# Minibinder mutations against a Winogradskyella lipocalin-like protein

Target, a lipocalin-like protein from Winogradskyella: MKNLICILVLTFALSSCSTTDDETAISNSDLVGSWQWTQTAGGLFYSEETPETTGKELELSLTDANNFSIAENGTEIANGTYALSLETSIYSGETARFITLETIDQQDVGFVKNGIIKISNNNQLKIADNNYDGFSSSFIKME

Starting binder: SDEEEDEEIIRRMERMLRQLIEEYEQGKNPYDVAYKLKRFLEQVEMFRDWLRLRRYFRRRFGQ

The predicted pose of the binder on its target:
């Protein structure tokens, strides 16, 4: 009797978590594609990294199936899934899309992986820390 | 004043670190938090270097 009740409670909790995860319909269609990293910059004391300063050409690929991959100088260094959520942006005070890259590979990839994600002019992507004095990473669409 | 400027910088650095602690407590990926801590350390080092430079110029030029 007690074992069945514990199983039921655990099953209900897992179902509730699963249901919570799948009801947000945040569009990703403008994100799909390959994005060439151009800069990571920010901080209280300005700090900037670019392909020139680091010797790294970084590419972020995002799919419509919520998968990502990251290549460094043409070699894939990370992959996994990404999730979209909504957060209040400290920059605008308005609701904005937030991306989280989830990978089992714990590599330092050189750009902001978790942040406010914004597309400009259909070919510019920015991922910015939603933190005061944080960092942001800029990308240009490849084709 | 220098004291007011420095206190504001320290307050902003404290806020940066507090935000990182909150990310860790919220269960964010600990390797991502560690990466952000490395960036924070770089910011502290830049502030230290700024203080050394300002002290040098004030001794040299009386400002």
């Amino acid at each position: 009797m007690k074992n069945l009740i514990c199983i039921l409670v655990l099953t209900f909790a897992l179902s509730s978590c699963s249901t919570t995860d799948d009801e947000t319909a945040i569009s990703n269609s403008d994100l799909v594609g390959s994005w060439q990293w151009t800069q990571t910059a920010g901080g209280l004391f300005y700090s900037e990294e670019t392909p020139e300063t680091t010797g790294k050409e970084l590419e972020l690929s995002l799919t419509d199936a919520n998968n990502f991959s990251i290549a460094e100088n043409g070699t894939e260094i990370a992959n996994g899934t990404y999730a979209l959520s909504l957060e209040t942006s400290i920059y605008s005070g308005e609701t904005a899309r937030f991306i989280t890259l989830e990978t089992i590979d714990q590599q330092d990839v050189g750009f902001v992986k978790n942040g406010i994600i914004k597309i400009s002019n259909n070919n510019q992507l920015k991922i910015a820390d939603n933190n005061y004095d944080g960092f942001s990473s800029s990308f240009i669409k490849m084709e | 004043s220098d004291e007011e400027e420095d206190e504001e910088i320290i307050r902003r650095m404290e806020r940066m670190l507090r935000q990182l602690i909150e990310e860790y407590e919220q269960g964010k990926n600990p390797y991502d938090v560690a990466y952000k801590l490395k960036r924070f350390l770089e910011q502290v080092e830049m502030f230290r270097d700024w203080l050394r430079l300002r002290r040098y110029f004030r001794r040299r030029f009386g400002q």

All structures and binding outcomes below were computed, and none was measured.

## Q19I+R39N+F47A

Here Q19I+R39N+F47A sharply lowered predicted binding relative to the parent sequence, the best design so far. In binder helix 1, Ile19 lost the glutamine's hydrogen bond to the backbone of target Tyr132. In helix 2, neutral Asn39 gave up the salt bridge to target Glu49, while Ala47 still met target Phe45 with a much smaller side chain. Any of these could have contributed.

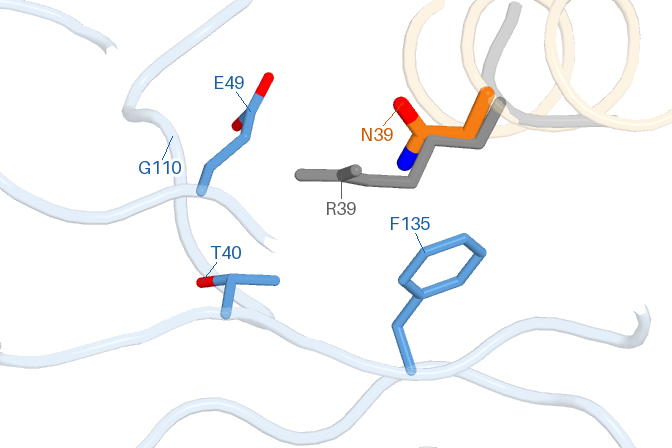
R39N beside target Glu49 and Phe135, with the old side chain gray, the new one orange and target residues blue. The close-ups each come from a single predicted structure, whose polar contacts are dashed; some don't hold up in repeat predictions, and the text doesn't count them.

## M13F+Q19E

The predicted affinity of M13F+Q19E came out about even with the parent sequence, which was kept. Phe13, in helix 1, lay against target Leu44 and Phe45 as methionine had. Glu19 lost the bond to target Tyr132 and only grazed target Asn131, so that bond appeared dispensable in this combination.

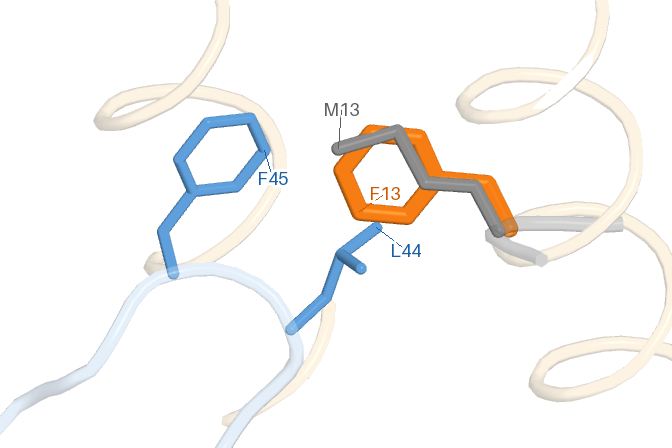
M13F with target Leu44 and Phe45.

## I9L+M46R+W50F

In the I9L+M46R+W50F candidate, modelled recognition of the target was essentially intact, and the parent sequence stayed. Leu9 in helix 1 and Arg46 and Phe50 in helix 2 all preserved contact with target Phe45. Leu9 also reached target Leu44, and Arg46 target Ser47. This patch seemed to accept several side chains with sizeable nonpolar portions.

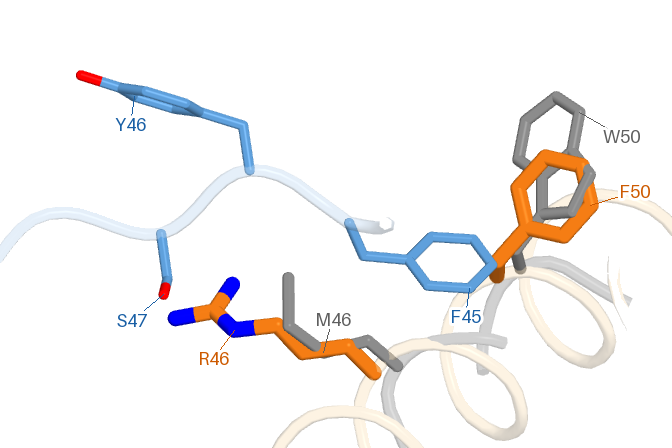
M46R and W50F with target Phe45, Tyr46 and Ser47.

## Y31E+Q43N

Against the parent sequence, Y31E+Q43N was predicted to bind far more weakly. Gln43, in helix 2, had hydrogen-bonded to the backbone of target Leu44 and Phe45 while nestling against target Gly43, Phe45 and Phe135. Asn43, one carbon shorter, merely rested on Leu44. Glu31 also lost the tyrosine's contact with target Gln106, so shorter reach at 43 was a plausible but unproven cause.

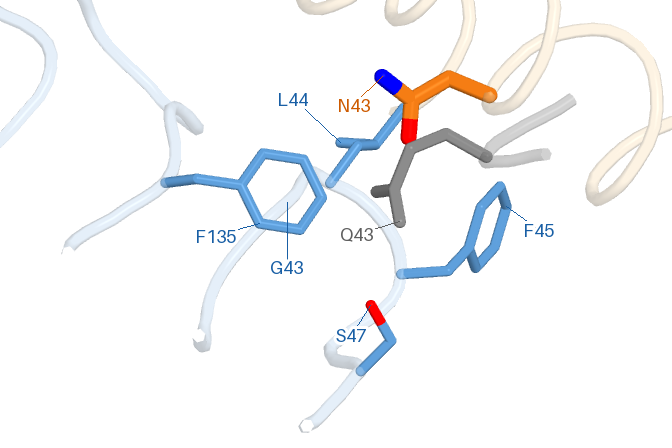
Q43N with target Gly43, Leu44, Phe45 and Phe135.

## M16Y+Y31R+M46R

M16Y+Y31R+M46R was expected to leave binding about as tight, and was not carried forward. Tyr16, in helix 1, kept its contact with target Asp133 and added target Asn131. Arg31 lost target Gln106, and Arg46 only skimmed target Phe45 and its neighbours. Gains and losses may have cancelled.

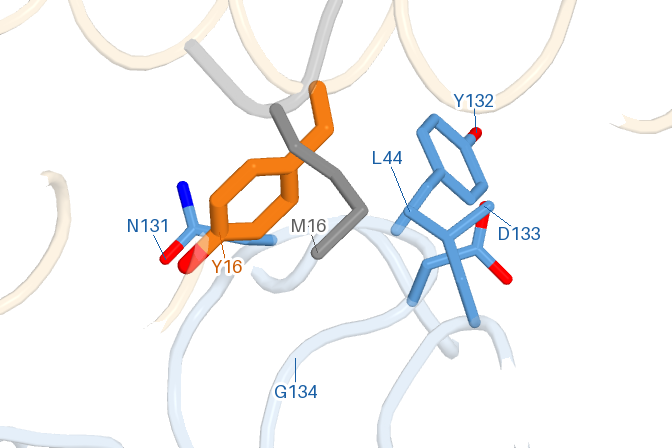
M16Y with target Asn131, Tyr132 and Asp133.

## R15Y+M16F+Q43N

As a result of R15Y+M16F+Q43N, computed affinity decreased greatly. In helix 1, Tyr15 lost the arginine's contact with target Tyr132 and salt bridge to target Asp133, and Phe16 no longer met Asp133. Asn43 did bond to the backbone of target Leu44 and Phe45, but lacked the glutamine's packing, and the binder shifted position.

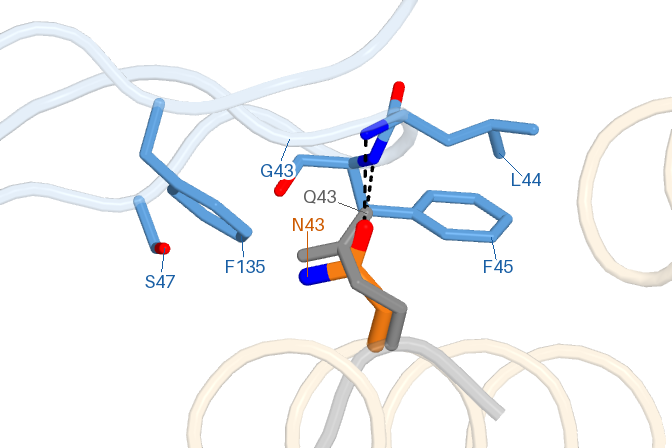
Q43N with target Gly43, Leu44, Phe45 and Phe135.

## R15A+Y35E

Here R15A+Y35E kept predicted binding roughly steady, and the parent sequence stood. Ala15 lost target Tyr132 and Asp133. Glu35, in helix 2, stayed against target Asp108 despite their like charges, but added hydrogen bonds to the backbone of target Val109 and Gly110 and a salt bridge to target Lys113. Either these compensated, or Arg15 contributed little.

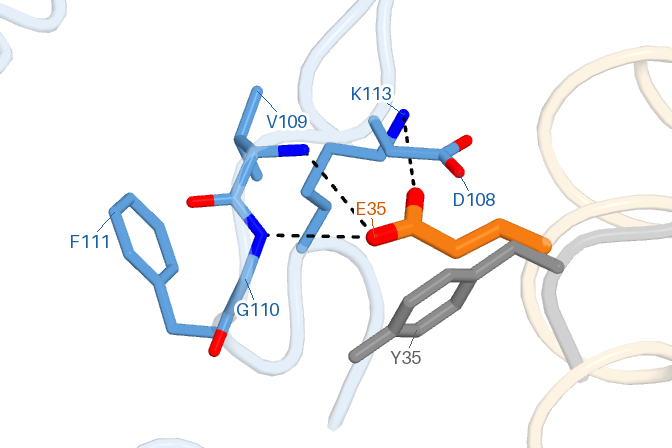
Y35E with target Asp108, Val109, Gly110 and Lys113.

## I9T+R15Y

The modelled affinity of I9T+R15Y came out far behind the parent sequence. Thr9 still touched target Phe45, though with less nonpolar surface, and Tyr15 again made no stable contact. Binder Met16, Gln19 and Glu23 also lost contacts with the target loop carrying Asn131 and Asp133, suggesting a loosened helix 1.

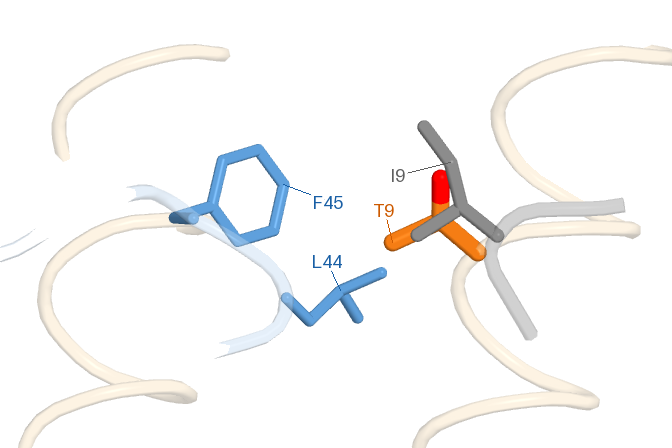
I9T with target Leu44 and Phe45.

## M13L+Y35R+W50Y

In the M13L+Y35R+W50Y candidate, predicted recognition of the target was better, and it became the parent sequence. Leu13 kept target Leu44 but not Phe45, and Tyr50 lacked the tryptophan's steady contact with Phe45. Where tyrosine had leaned on target Asp108, Arg35 only brushed it and target Phe111, Val112 and Asp129. A positive charge may have suited the two aspartates, but the contacts did not clearly explain the gain.

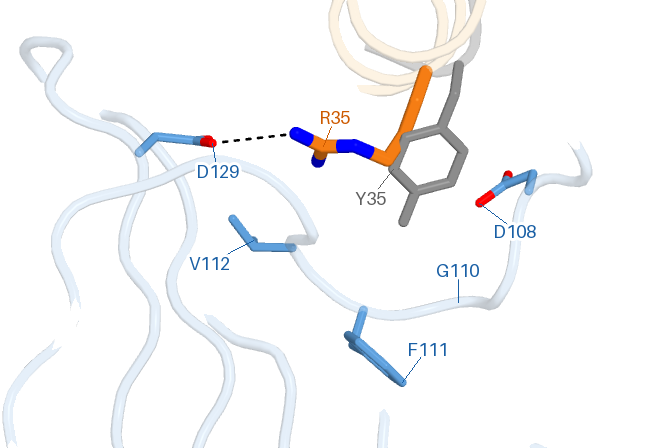
Y35R with target Asp108, Phe111, Val112 and Asp129.

## D6N+M16A

Against the new parent sequence, D6N+M16A was predicted to bind more strongly, and both mutations were carried forward. Position 6, in helix 1, had no lasting target contact before or after. Ala16 gave up target Asp133, as did binder Arg15, but binder Gln19 gained hydrogen bonds to target Asn131 and the Asn130 backbone, plus packing against Tyr132. The small alanine may have let the helix settle against this loop, although it was never tested alone.

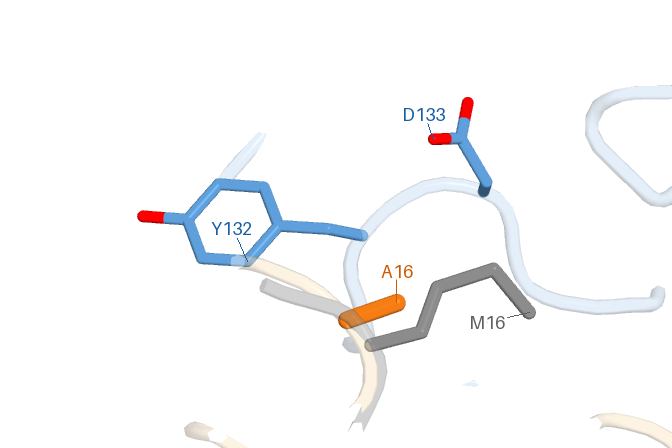
M16A with target Tyr132 and Asp133.

## L13I+Y31A+E45Y

L13I+Y31A+E45Y was expected to leave the binder holding the target less tightly. Ile13 retained target Leu44, Ala31 picked up target Gln106, and binder position 45 in helix 2 stayed out of contact. The cost may have been indirect, since binder Gln19 lost its bond to target Asn131 and binder Gln43 its packing against target Phe45.

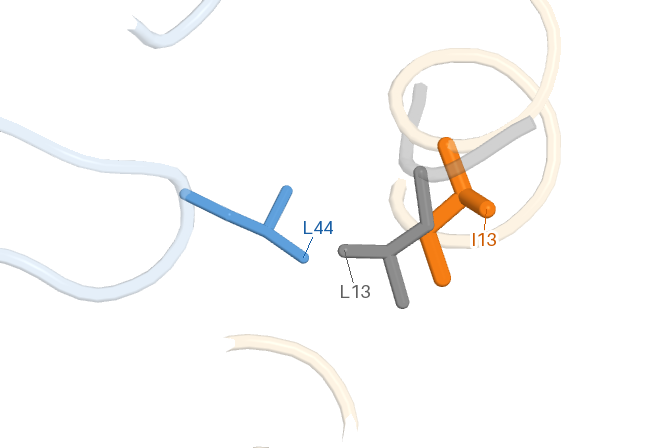
L13I with target Leu44.

## R12E+F47T

As a result of R12E+F47T, predicted affinity fell steeply, and no reliable binding position emerged. Arg12, in helix 1, had lain against target Leu44 and paired with target Asp133, which glutamate would probably repel. Thr47 also removed an aromatic partner of target Phe45.

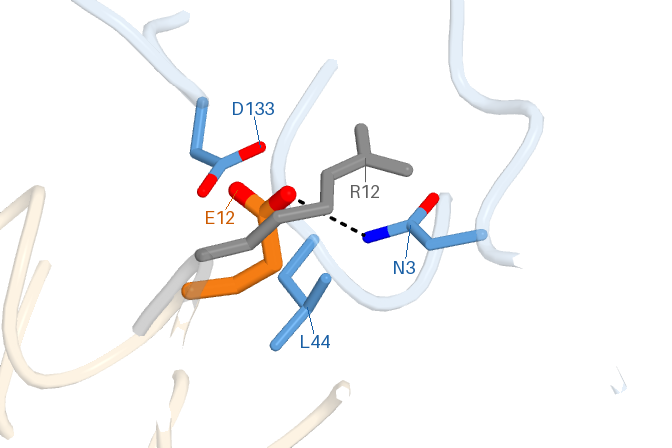
R12E with target Leu44 and Asp133.

## R12D+F47I

Here R12D+F47I greatly lowered modelled binding, again leaving the binder's placement uncertain. A nonpolar residue in place of Phe47 did not rescue a design with an acid in place of the partner of target Asp133. Charge reversal was a likely cause, but both acidic candidates also lacked the ring that met target Phe45.

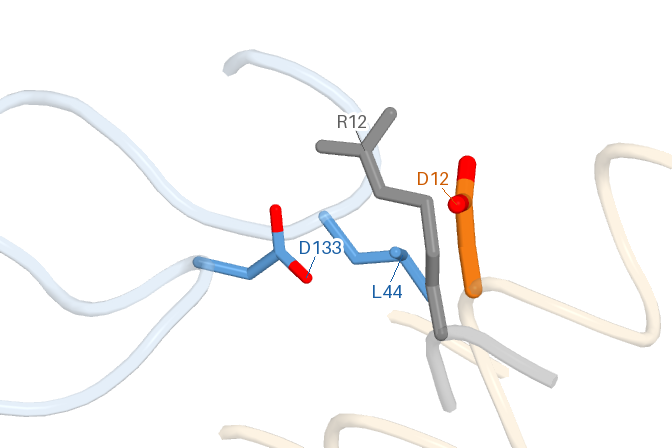
R12D with target Leu44 and Asp133.

## L13W+Q19T+Q43M

The computed affinity of L13W+Q19T+Q43M trailed the parent sequence by a wide margin, with no trustworthy complex to inspect. Methionine could not reproduce the hydrogen bonds from Gln43 to the target backbone, and Thr19 was probably too short for the network around target Asn131. Trp13 may also have crowded target Leu44.

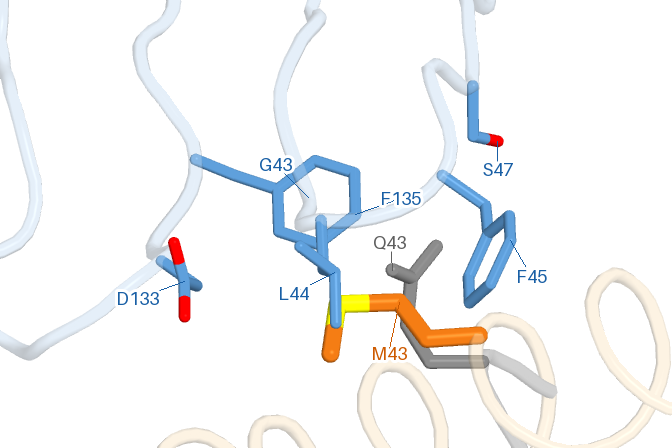
Q43M, laid onto the earlier design's pose, with target Gly43, Leu44, Phe45 and Phe135.

## L13A+R15M+A16S

In the L13A+R15M+A16S candidate, predicted recognition was much poorer. Met15 kept target Tyr132, and Ser16 added hydrogen bonds to that residue's backbone and to target Asp133. However, Ala13 scarcely reached target Leu44, and binder Gln19 lost its bond to target Asn131. The new polar contacts apparently could not make up the difference.

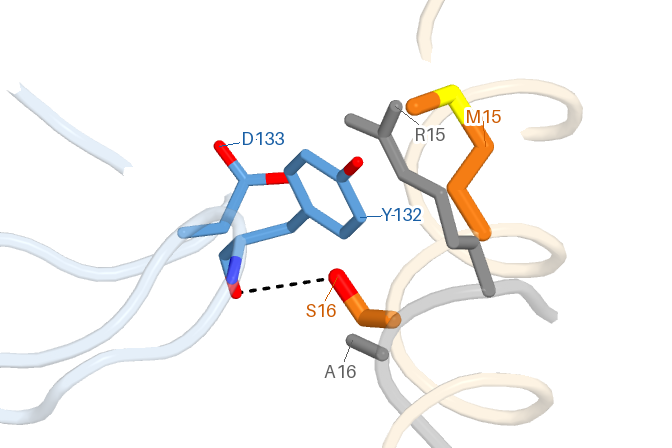
A16S and R15M with target Tyr132 and Asp133.

## Q19F+R39Q+Y50F

Against the parent sequence, Q19F+R39Q+Y50F was modelled as weaker. Phe19 traded the glutamine's hydrogen bonds for packing alone, against target Ile90, Asn131 and Tyr132. Gln39 kept target Phe135 but lost the salt bridge to target Glu49. Phe50 touched target Phe45, as Tyr50 did in this parent sequence. Lost polar contacts were the likeliest explanation.

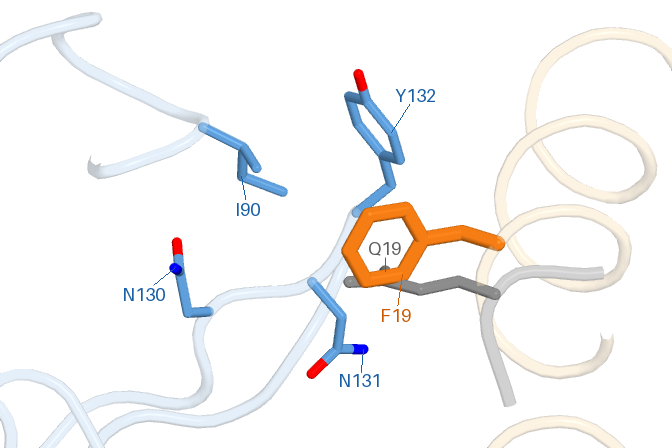
Q19F with target Ile90, Asn130, Asn131 and Tyr132.

## R39L+Q43F

R39L+Q43F was expected to leave binding far looser, and the binder could not be placed with confidence. Neither nonpolar side chain could supply the former salt bridge to target Glu49 or the hydrogen bonds to the backbone of target Leu44 and Phe45.

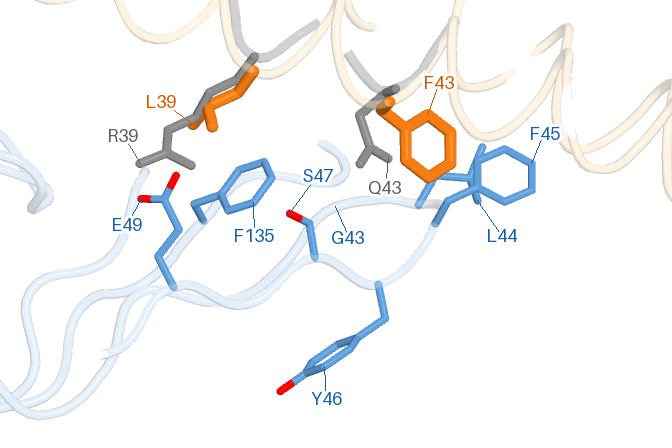
Q43F and R39L, laid onto the earlier design's pose, with target Leu44, Phe45, Glu49 and Phe135.

## D32N+M46R+F47Y

As a result of D32N+M46R+F47Y, predicted affinity decreased sharply. In helix 2, Asn32 still touched target Asn114 but lost the hydrogen bond, Arg46 left target Phe45, and Tyr47 stayed against it. Binder Tyr50 also lost Phe45, and binder Gln19 and Glu23 lost their bonds to target Asn131. M46R had been tolerated in two earlier combinations, so it was hard to blame alone.

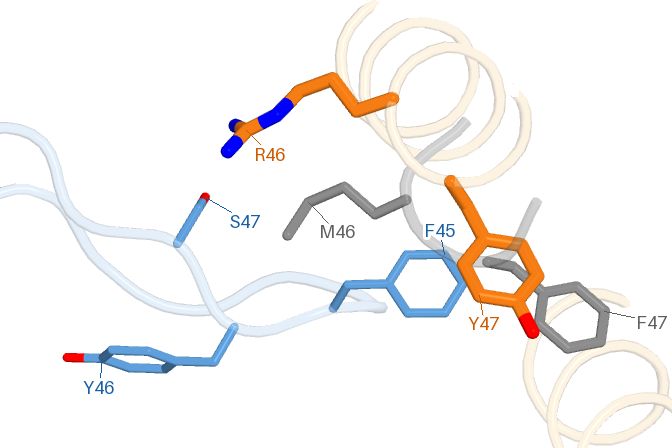
M46R and F47Y with target Phe45, Tyr46 and Ser47.

## D6N+L13, A16, R35 and Y50 in the final design

The best design carried D6N+M13L+M16A+Y35R+W50Y and was predicted to bind far better than the start.

Final binder: SDEEENEEIIRRLERALRQLIEEYEQGKNPYDVARKLKRFLEQVEMFRDYLRLRRYFRRRFGQ

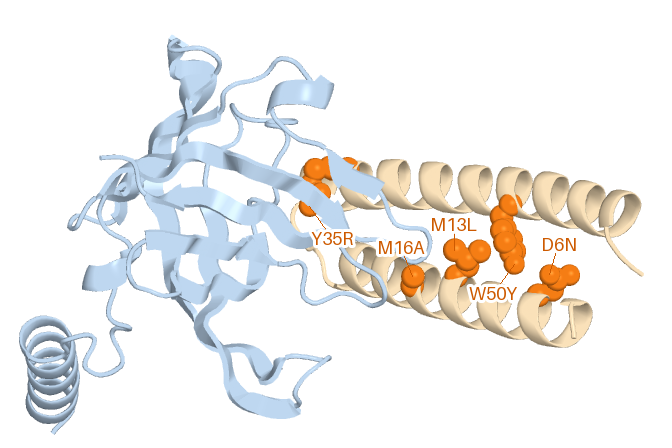
The final complex, with the target pale blue, the binder pale orange and side chains that differ from the start as orange spheres.

The predictions favored nonpolar or aromatic cover for target Leu44 and Phe45, supplied by binder Ile9, Leu13, Met46, Phe47 and Tyr50, with Gln43 bonding to that loop's backbone. At the target loop around Asn131, they favored hydrogen bonding from binder Gln19, Glu23 and Lys36, alongside a small Ala16. Binder Arg12, Arg35 and Arg39 paired with target Asp133, Asp129 and Glu49 respectively, and binder Asp32 bonded to target Asn114.

Because mutations came in groups, single effects remained inferences. The predictions nonetheless argued against an acid at binder position 12, tyrosine at 15, small residues at 9 or 13, and replacing Arg39, Gln43 or Phe47.